# Side-chain replacements in a minibinder against a polymerase nucleotidyl transferase domain-containing protein

Target sequence: MPDKGLGRKDIEDILHELKAGLRALYGERLVSVILYGSYARGEATDDSDIDVAVVLKGEVAPGREIDRMLDVTTDLSLEHNTLVGVIPVSVDALEKRNSPLLMNLRREGMSL

Starting binder sequence (76 residues): NEPPLTASQVQRRRNFVDRTGRLAAKSKSERAKRMFRDTKRAFDRAVRGGMTRSDFAGILYALRFILYKVLVDPPQ

The two are predicted to dock like this:
């Protein structure tokens, strides 16, 4: 049987570690962590990244948020020899905006 | 002080760089395209010099910002 990327348990372990790290950084500001992309669609391959949206209360300054999460996501990615691709989004954007990512999150995202 | 990433680790990161490039190329954002070209150049230099964790962290920052501009906040 061909390998279709990381197994469900391996993904769950990685995402659990990610959410714990983000909770330590953001506390109550962290609203949710949403898996999207090929792993959420069941289409992942050995080369697929783990695509995650990080939903935060209040205003999101994307450069600041990406910088803040950088050590957690870099370390986790190297530990598991994968890449965890994080994108910060505000609660307001998720509710109101119609960018390609935000529409995909509503359609296929798996909240963690 | 940091050891270079292994060949497997570098290849995994190259796949992400390549995917980001494909998304930037499909974007209407000329800024995202320029940012990607600069980031790809930096990535290639780091690989030639023995890419470390710290080298990739800076490149990862840029790649994620490009993805934000393409996926979350695209131009009209």
């Amino acid at each position: 049987m061909p390998d279709k990327g990381l197994g469900r348990k391996d993904i769950e372990d990685i995402l659990h570690e990610l959410k714990a790290g983000l909770r330590a950084l953001y506390g109550e500001r962290l609203v949710s962590v949403i898996l999207y992309g090929s792993y959420a669609r069941g289409e992942a391959t050995d080369d697929s990244d783990i695509d995650v949206a990080v939903v935060l209360k209040g205003e999101v300054a994307p450069g600041r948020e990406i910088d803040r999460m950088l050590d957690v996501t870099t370390d986790l990615s190297l530990e598991h020899n994968t890449l965890v691709g994080v994108i910060p989004v505000s609660v307001d954007a998720l509710e109101k905006r119609n960018s390609p990512l935000l529409m995909n999150l509503r359609r296929e995202g798996m909240s963690l | 002080n940091e050891p270079p990433l292994t060949a497997s680790q570098v290849q995994r990161r190259r796949n992400f760089v390549d995917r980001t490039g494909r998304l930037a190329a499909k974007s209407k954002s000329e800024r995202a395209k320029r940012m990607f070209r600069d980031t790809k150049r930096a990535f290639d230099r780091a690989v030639r010099g023995g890419m470390t964790r710290s080298d990739f962290a800076g490149i990862l920052y840029a790649l994620r910002f490009i993805l934000y501009k393409v996926l979350v906040d695209p131009p009209q």

The target is a polymerase nucleotidyl transferase domain-containing protein. Binder helix 3 lies along a target helix spanning P62 to L78, which mixes nonpolar and acidic side chains, and also reaches target strand residues V84 to V89 and the segment S99 to L101. Binder helix 1 meets the acidic target stretch D47 to D51 and the loop N81 to L83.

All structures and outcomes here come from computation, and none from measurement. Each candidate is compared with its parent, the best design up to that point, and replacements always refer to the binder.

## Candidate 1: Y68L

Binder Y68, in helix 3, rests against target P62. Upon Y68L, the complex is predicted to form far less readily. The candidate has no reliable bound pose, so its contacts are unknown. Aromatic rings stack well on proline, and leucine may be a poor substitute for that flat surface. The starting design remains the parent.

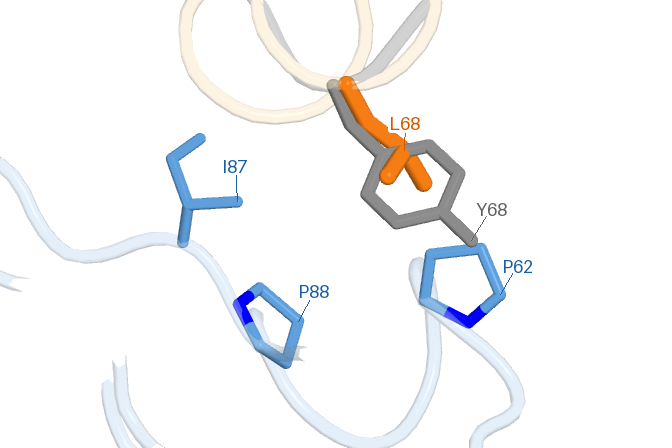
Y68L overlaid on the parent's pose, with the old side chain in gray, the new one in orange and target P62, I87 and P88 in blue. The close-ups each come from a single predicted structure, whose polar contacts are dashed; the text goes by what most predictions agree on, which may be fewer bonds.

## Candidate 2: R53Y

Binder R53, in helix 3, forms salt bridges with target D71 and D75 and lies against T74 and L78. Under R53Y, predicted affinity goes down. The binder cannot be placed with confidence, plausibly because a neutral tyrosine cannot supply the charge that pairs with two aspartates. R53 is kept.

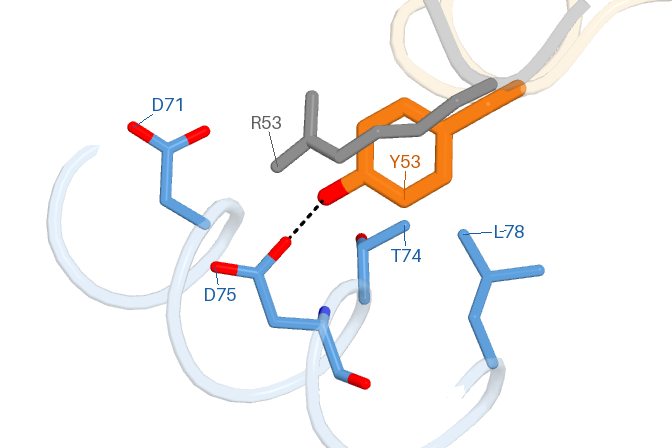
R53Y beside target D71, T74, D75 and L78.

## Candidate 3: L67I

Binder L67, in helix 3, only grazes target I87. In terms of predicted binding, L67I is a large step backward from the parent, and no dependable pose emerges. So slight a contact does not explain the result. Isoleucine branches close to the backbone and might disturb the helix or its packing within the binder. L67 stays.

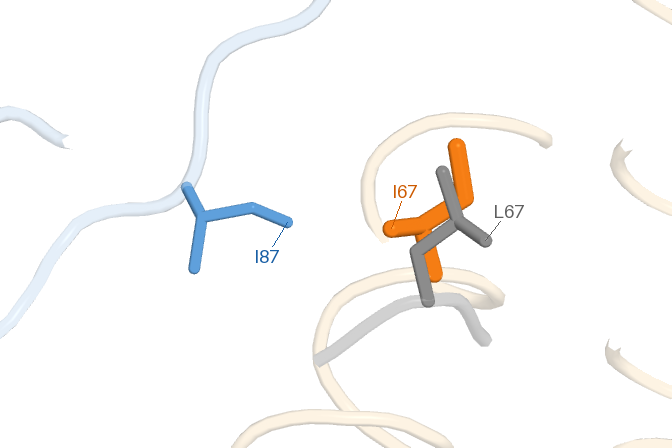
L67I beside target I87.

## Candidate 4: F65M

Binder F65, in helix 3, covers target P62 and G63. With F65M, the binder is predicted to end up binding better. M65 touches only target G63, so added contacts do not account for the gain. A flexible, unbranched side chain may fit this end of the target helix more easily than a rigid ring. This candidate becomes the parent.

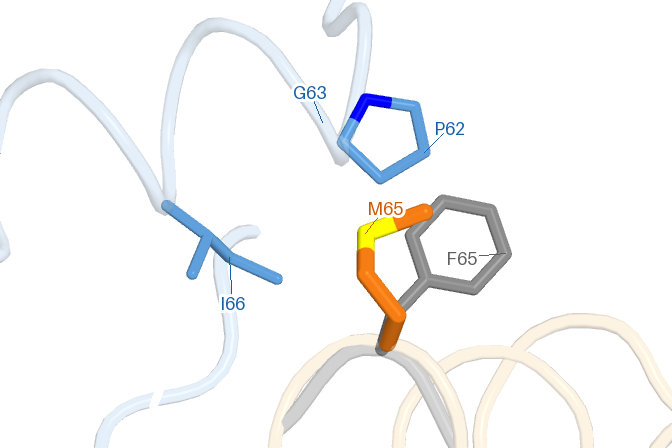
F65M beside target P62, G63 and I66.

## Candidate 5: L71F and V72R

At the end of helix 3, the backbone of binder L71 hydrogen-bonds to target S99 and the L101 backbone, while the backbone of binder V72 bonds to target R97. When L71F and V72R are modeled together, the complex is strongly destabilized, and its arrangement is uncertain. Larger side chains could prevent the close approach these backbone bonds need, although the two effects cannot be separated. Neither replacement is kept.

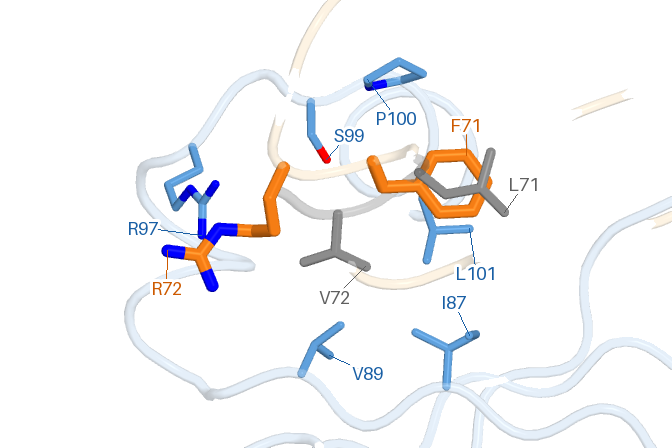
L71F and V72R overlaid on the parent's pose, with target I87, V89, R97, S99, P100 and L101.

## Candidate 6: F16I

Binder F16, in helix 1, sits against target D49 and L83. F16I is predicted to be highly unfavorable for binding, and it yields no trustworthy pose. The shorter, branched isoleucine probably cannot span the two target loops as the ring does. F16 is retained.

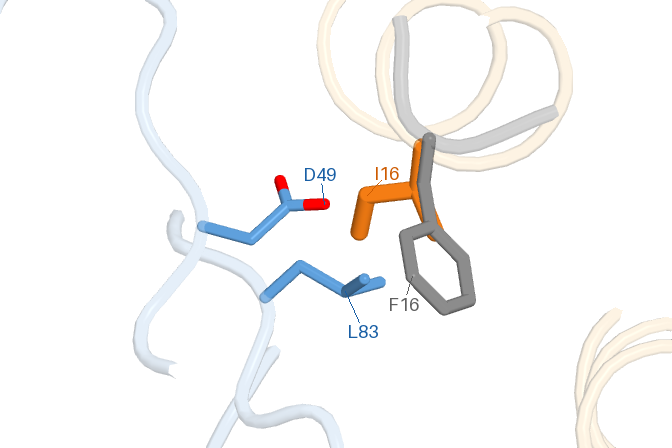
F16I overlaid on the parent's pose, with target D49 and L83.

## Candidate 7: Y68L

In the parent carrying M65, binder Y68 still contacts target P62. Upon Y68L in this background, the complex is predicted to form much less readily, again without a reliable pose. The same result with either F65 or M65 in the binder suggests that the need for tyrosine does not depend on that neighbor. The parent is unchanged.

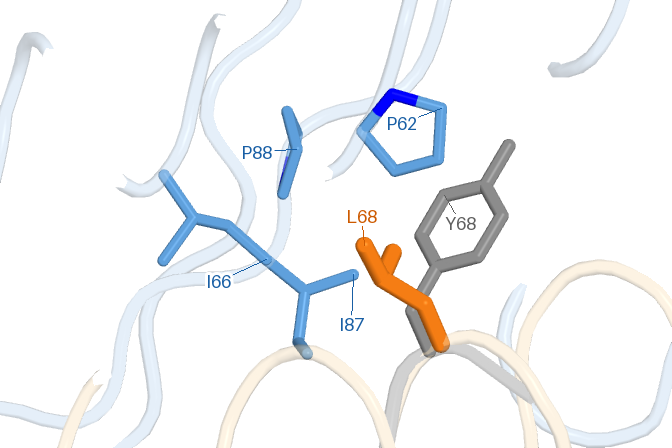
Y68L overlaid on the parent's pose, with target P62, I66, I87 and P88.

## Candidate 8: L71N

Binder L71 engages target S99 and L101 through its backbone. Under L71N, predicted affinity goes down sharply, and the bound position is unresolved. Asparagine offers the same backbone groups, so the side chain evidently matters too. Leucine is nonpolar and favors helices, and it may hold this segment in position for hydrogen bonding. L71 stays.

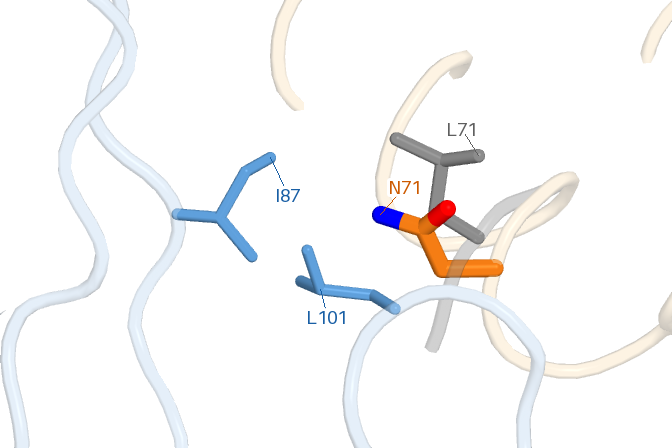
L71N overlaid on the parent's pose, with target I87 and L101.

## Candidate 9: A7E and R64Q

Binder A7, in helix 1, has no consistent contact with the target. Binder R64, in helix 3, lies against target I66, G85 and V86 and hydrogen-bonds to the V84 backbone. In terms of predicted binding, A7E with R64Q is a large improvement over the parent.

E7 likewise makes no lasting contact. Q64 still touches target I66 and bonds to the backbone of V86 instead. Elsewhere, binder M65 gains packing against target P62 and I66, and binder R12 gains a bond to the target N81 backbone. A shorter, neutral amide may suit this largely nonpolar patch and let helix 3 settle better. Neither replacement is tested alone, however, and E7 could contribute through charge or helix stability. Both are carried into the new parent.

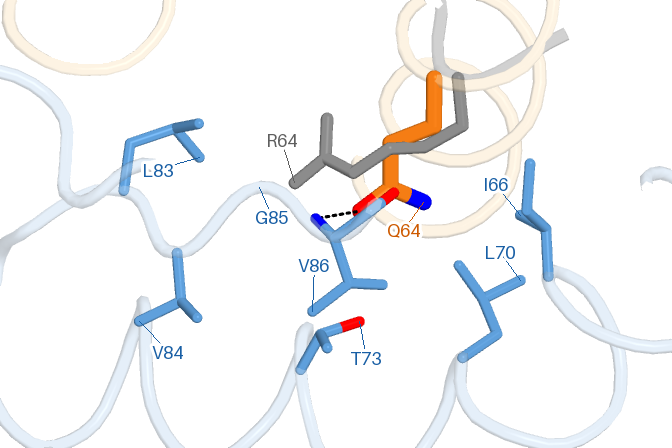
R64Q beside target I66, L70, T73, L83, V84, G85 and V86.

## Candidate 10: A57S

Binder A57, in helix 3, touches target L70 and T74. With A57S, the binder is expected to bind about as well as before. S57 stays against target T74 and hydrogen-bonds to it, but loses the L70 contact. The polar gain may offset the lost packing. The parent keeps A57.

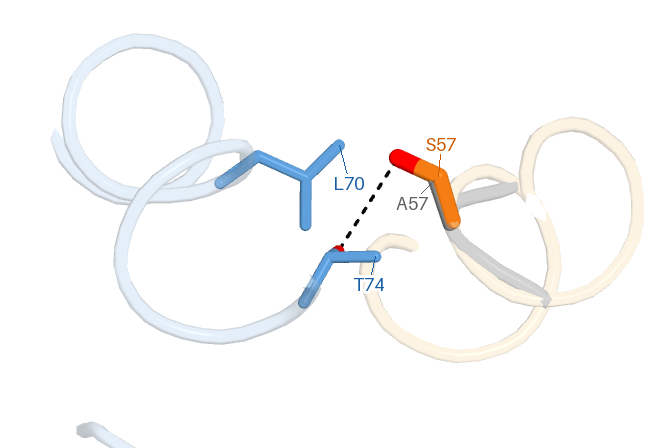
A57S beside target L70 and T74.

## Candidate 11: P74Y

Binder P74, in the loop after helix 3, rests on target P100. When P74Y is modeled, the complex is destabilized. Y74 finds no steady partner, and target L101 loses both its backbone bond with binder L71 and its packing with binder V72. Proline's rigidity probably helps align this whole segment. P74 is retained.

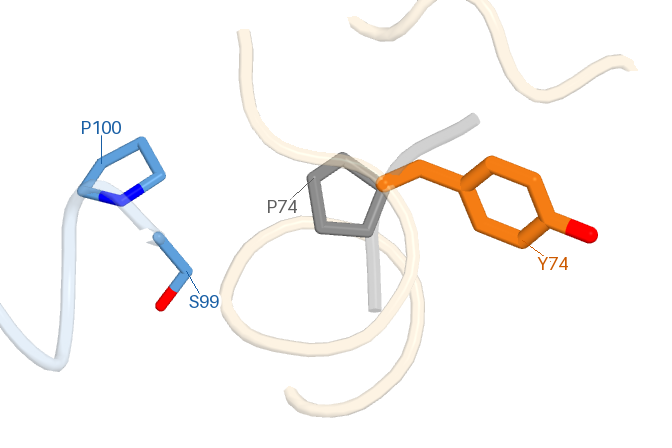
P74Y beside target S99 and P100.

## Candidate 12: A57H

The methyl group of binder A57 faces target L70 and T74. A57H is predicted to be neutral for binding. H57 preserves both contacts and adds packing and a hydrogen bond with target D71. The position appears to have room for a larger residue, but the cost of taking a polar group out of water may cancel the new bond. The replacement is not carried forward.

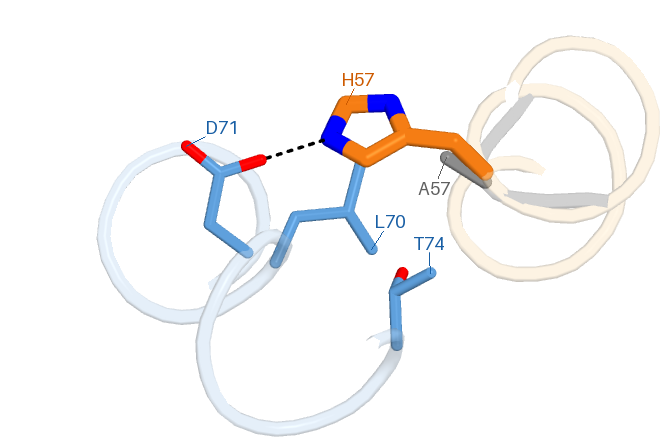
A57H beside target L70, D71 and T74.

## Candidate 13: Y68I

In the current parent, binder Y68 lies against target P62, I87 and P88. Upon Y68I, the complex is predicted to form far less readily. I68 touches all three residues and target I66 as well, so the contacts alone do not explain the loss. Together with the leucine results, this suggests that tyrosine's ring or hydroxyl provides something a branched aliphatic group cannot. Y68 stays.

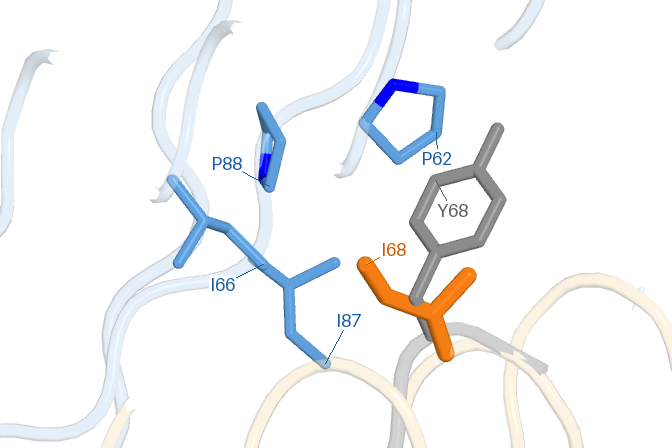
Y68I beside target P62, I66, I87 and P88.

## Candidate 14: R53N and L60W

In helix 3, binder R53 pairs with target D71 and D75 and touches T74 and L78, while binder L60 contacts target L70 and T73. Under R53N and L60W, predicted affinity goes down.

N53 retains only the contact with target L78. W60 spreads over target L70, T74, L83, V84 and G85 and hydrogen-bonds to T73. Binder L5, S8 and R13 lose their respective contacts with target L78, N81 and the S77 backbone. The missing salt bridges, displacement of helix 1 by the bulky tryptophan, or both could be responsible. Neither replacement is kept.

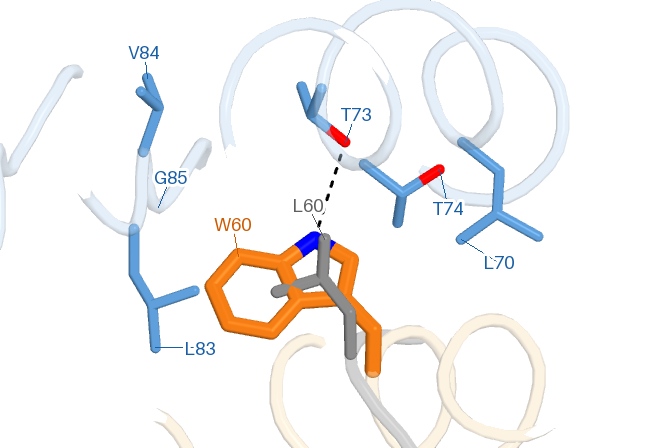
L60W beside target L70, T73, T74, L83, V84 and G85.

## Candidate 15: R13L

Binder R13, in helix 1, hydrogen-bonds to target N81 and the backbones of S77 and T82. In terms of predicted binding, R13L is an improvement over the parent.

L13 only brushes target L83. Binder Q9 now lies against target L78 and bonds to its backbone, while binder R12 and F56 lose packing with target D47 and T74, respectively. These exchanges do not clearly explain the gain. Arginine's bonds may not repay the cost of confining a long, charged side chain, and its removal may make room for Q9. This candidate becomes the parent.

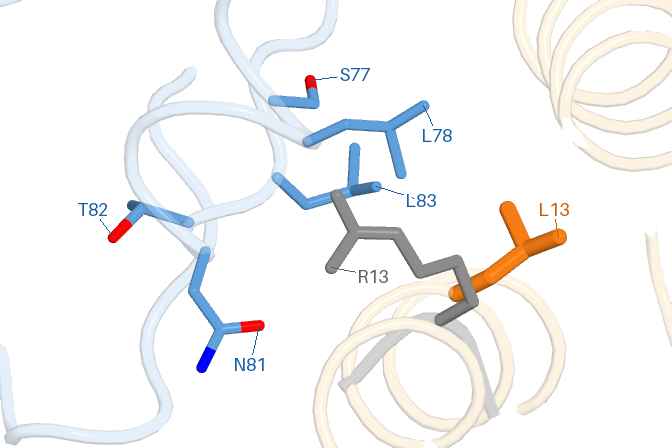
R13L beside target S77, L78, N81, T82 and L83.

## Candidate 16: R12K and R19K

In helix 1, binder R12 bonds to the backbones of target D46 and N81 and touches N81 and T82. Binder R19 lies against target D49 and forms salt bridges with D49 and D51. With R12K and R19K, the binder is predicted to bind about as well as before. The lysines preserve the hydrogen bonds and salt bridges but lose packing with target T82 and D49, suggesting that arginine's particular shape is dispensable here. The parent keeps both arginines.

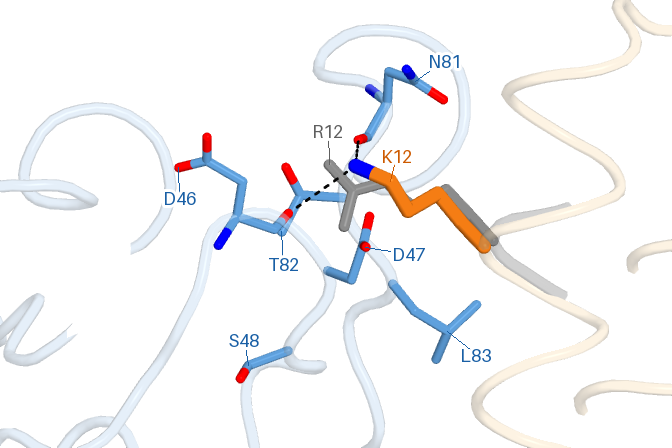
R12K beside target D46, D47, S48, N81, T82 and L83.

## Candidate 17: R19H

Binder R19 pairs its charge with target D49 and D51. When R19H is modeled, the complex is essentially unaffected. H19 makes no persistent target contact, so the salt bridges appear to add little, perhaps because water competes for the charged groups. The parent is unchanged.

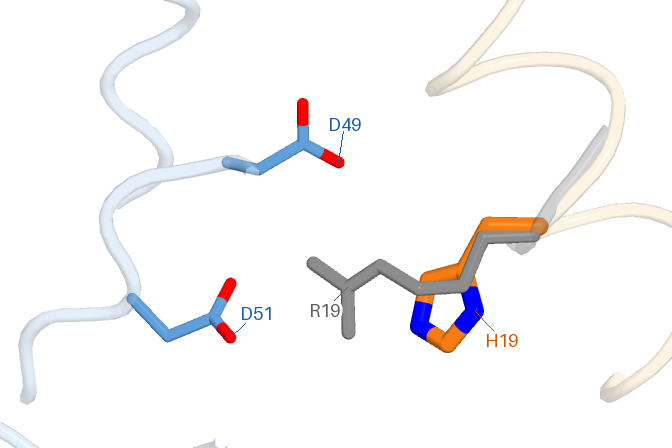
R19H beside target D49 and D51.

## The design with A7E, R13L, R64Q and F65M

Candidate 15 is the best design overall. It is predicted to bind far better than the starting design, and its interface is modeled with confidence.

Final binder sequence: NEPPLTESQVQRLRNFVDRTGRLAAKSKSERAKRMFRDTKRAFDRAVRGGMTRSDFAGILYALQMILYKVLVDPPQ

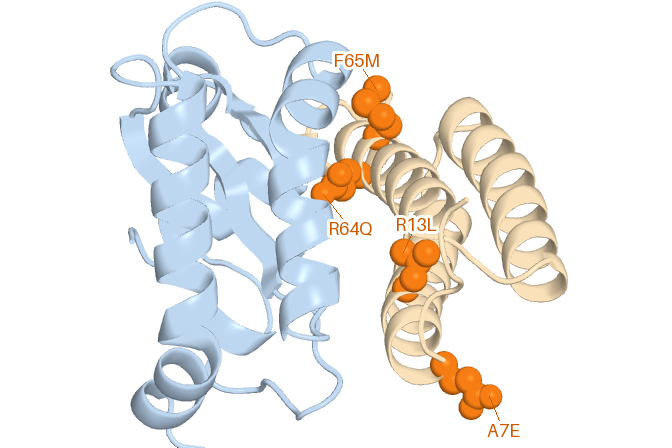
The whole final complex, with the target in pale blue, the binder in pale orange and the side chains that differ from the start as orange spheres.

## What the target wants from a binder

The predictions favor a largely nonpolar face on binder helix 3, with tyrosine at 68 against target P62 and P88, and flexible methionine at 65 against target P62, G63 and I66. Neutral glutamine at 64, bonding to the target strand, is favored in combination with glutamate at 7. Arginine suits position 53, opposite target D71 and D75. Binder F56, L60 and Y61 complete this face, although none is varied alone.

Toward the binder's C terminus, the predictions prefer leucine at 67 and 71 and proline at 74, with the backbone at 71 bonded to target S99 and L101. On helix 1, they prefer phenylalanine at 16 and leucine over arginine at 13. Binder positions 12, 19 and 57 tolerate the alternatives tried, and extra hydrogen bonds at 57 bring no predicted benefit.

The predictions most strongly disfavor branched aliphatic residues in place of the rings at 16 and 68, isoleucine at 67, asparagine at 71, and the bulky pair L71F and V72R. They also weigh against tyrosine at 53 or 74, and against combining R53N with L60W.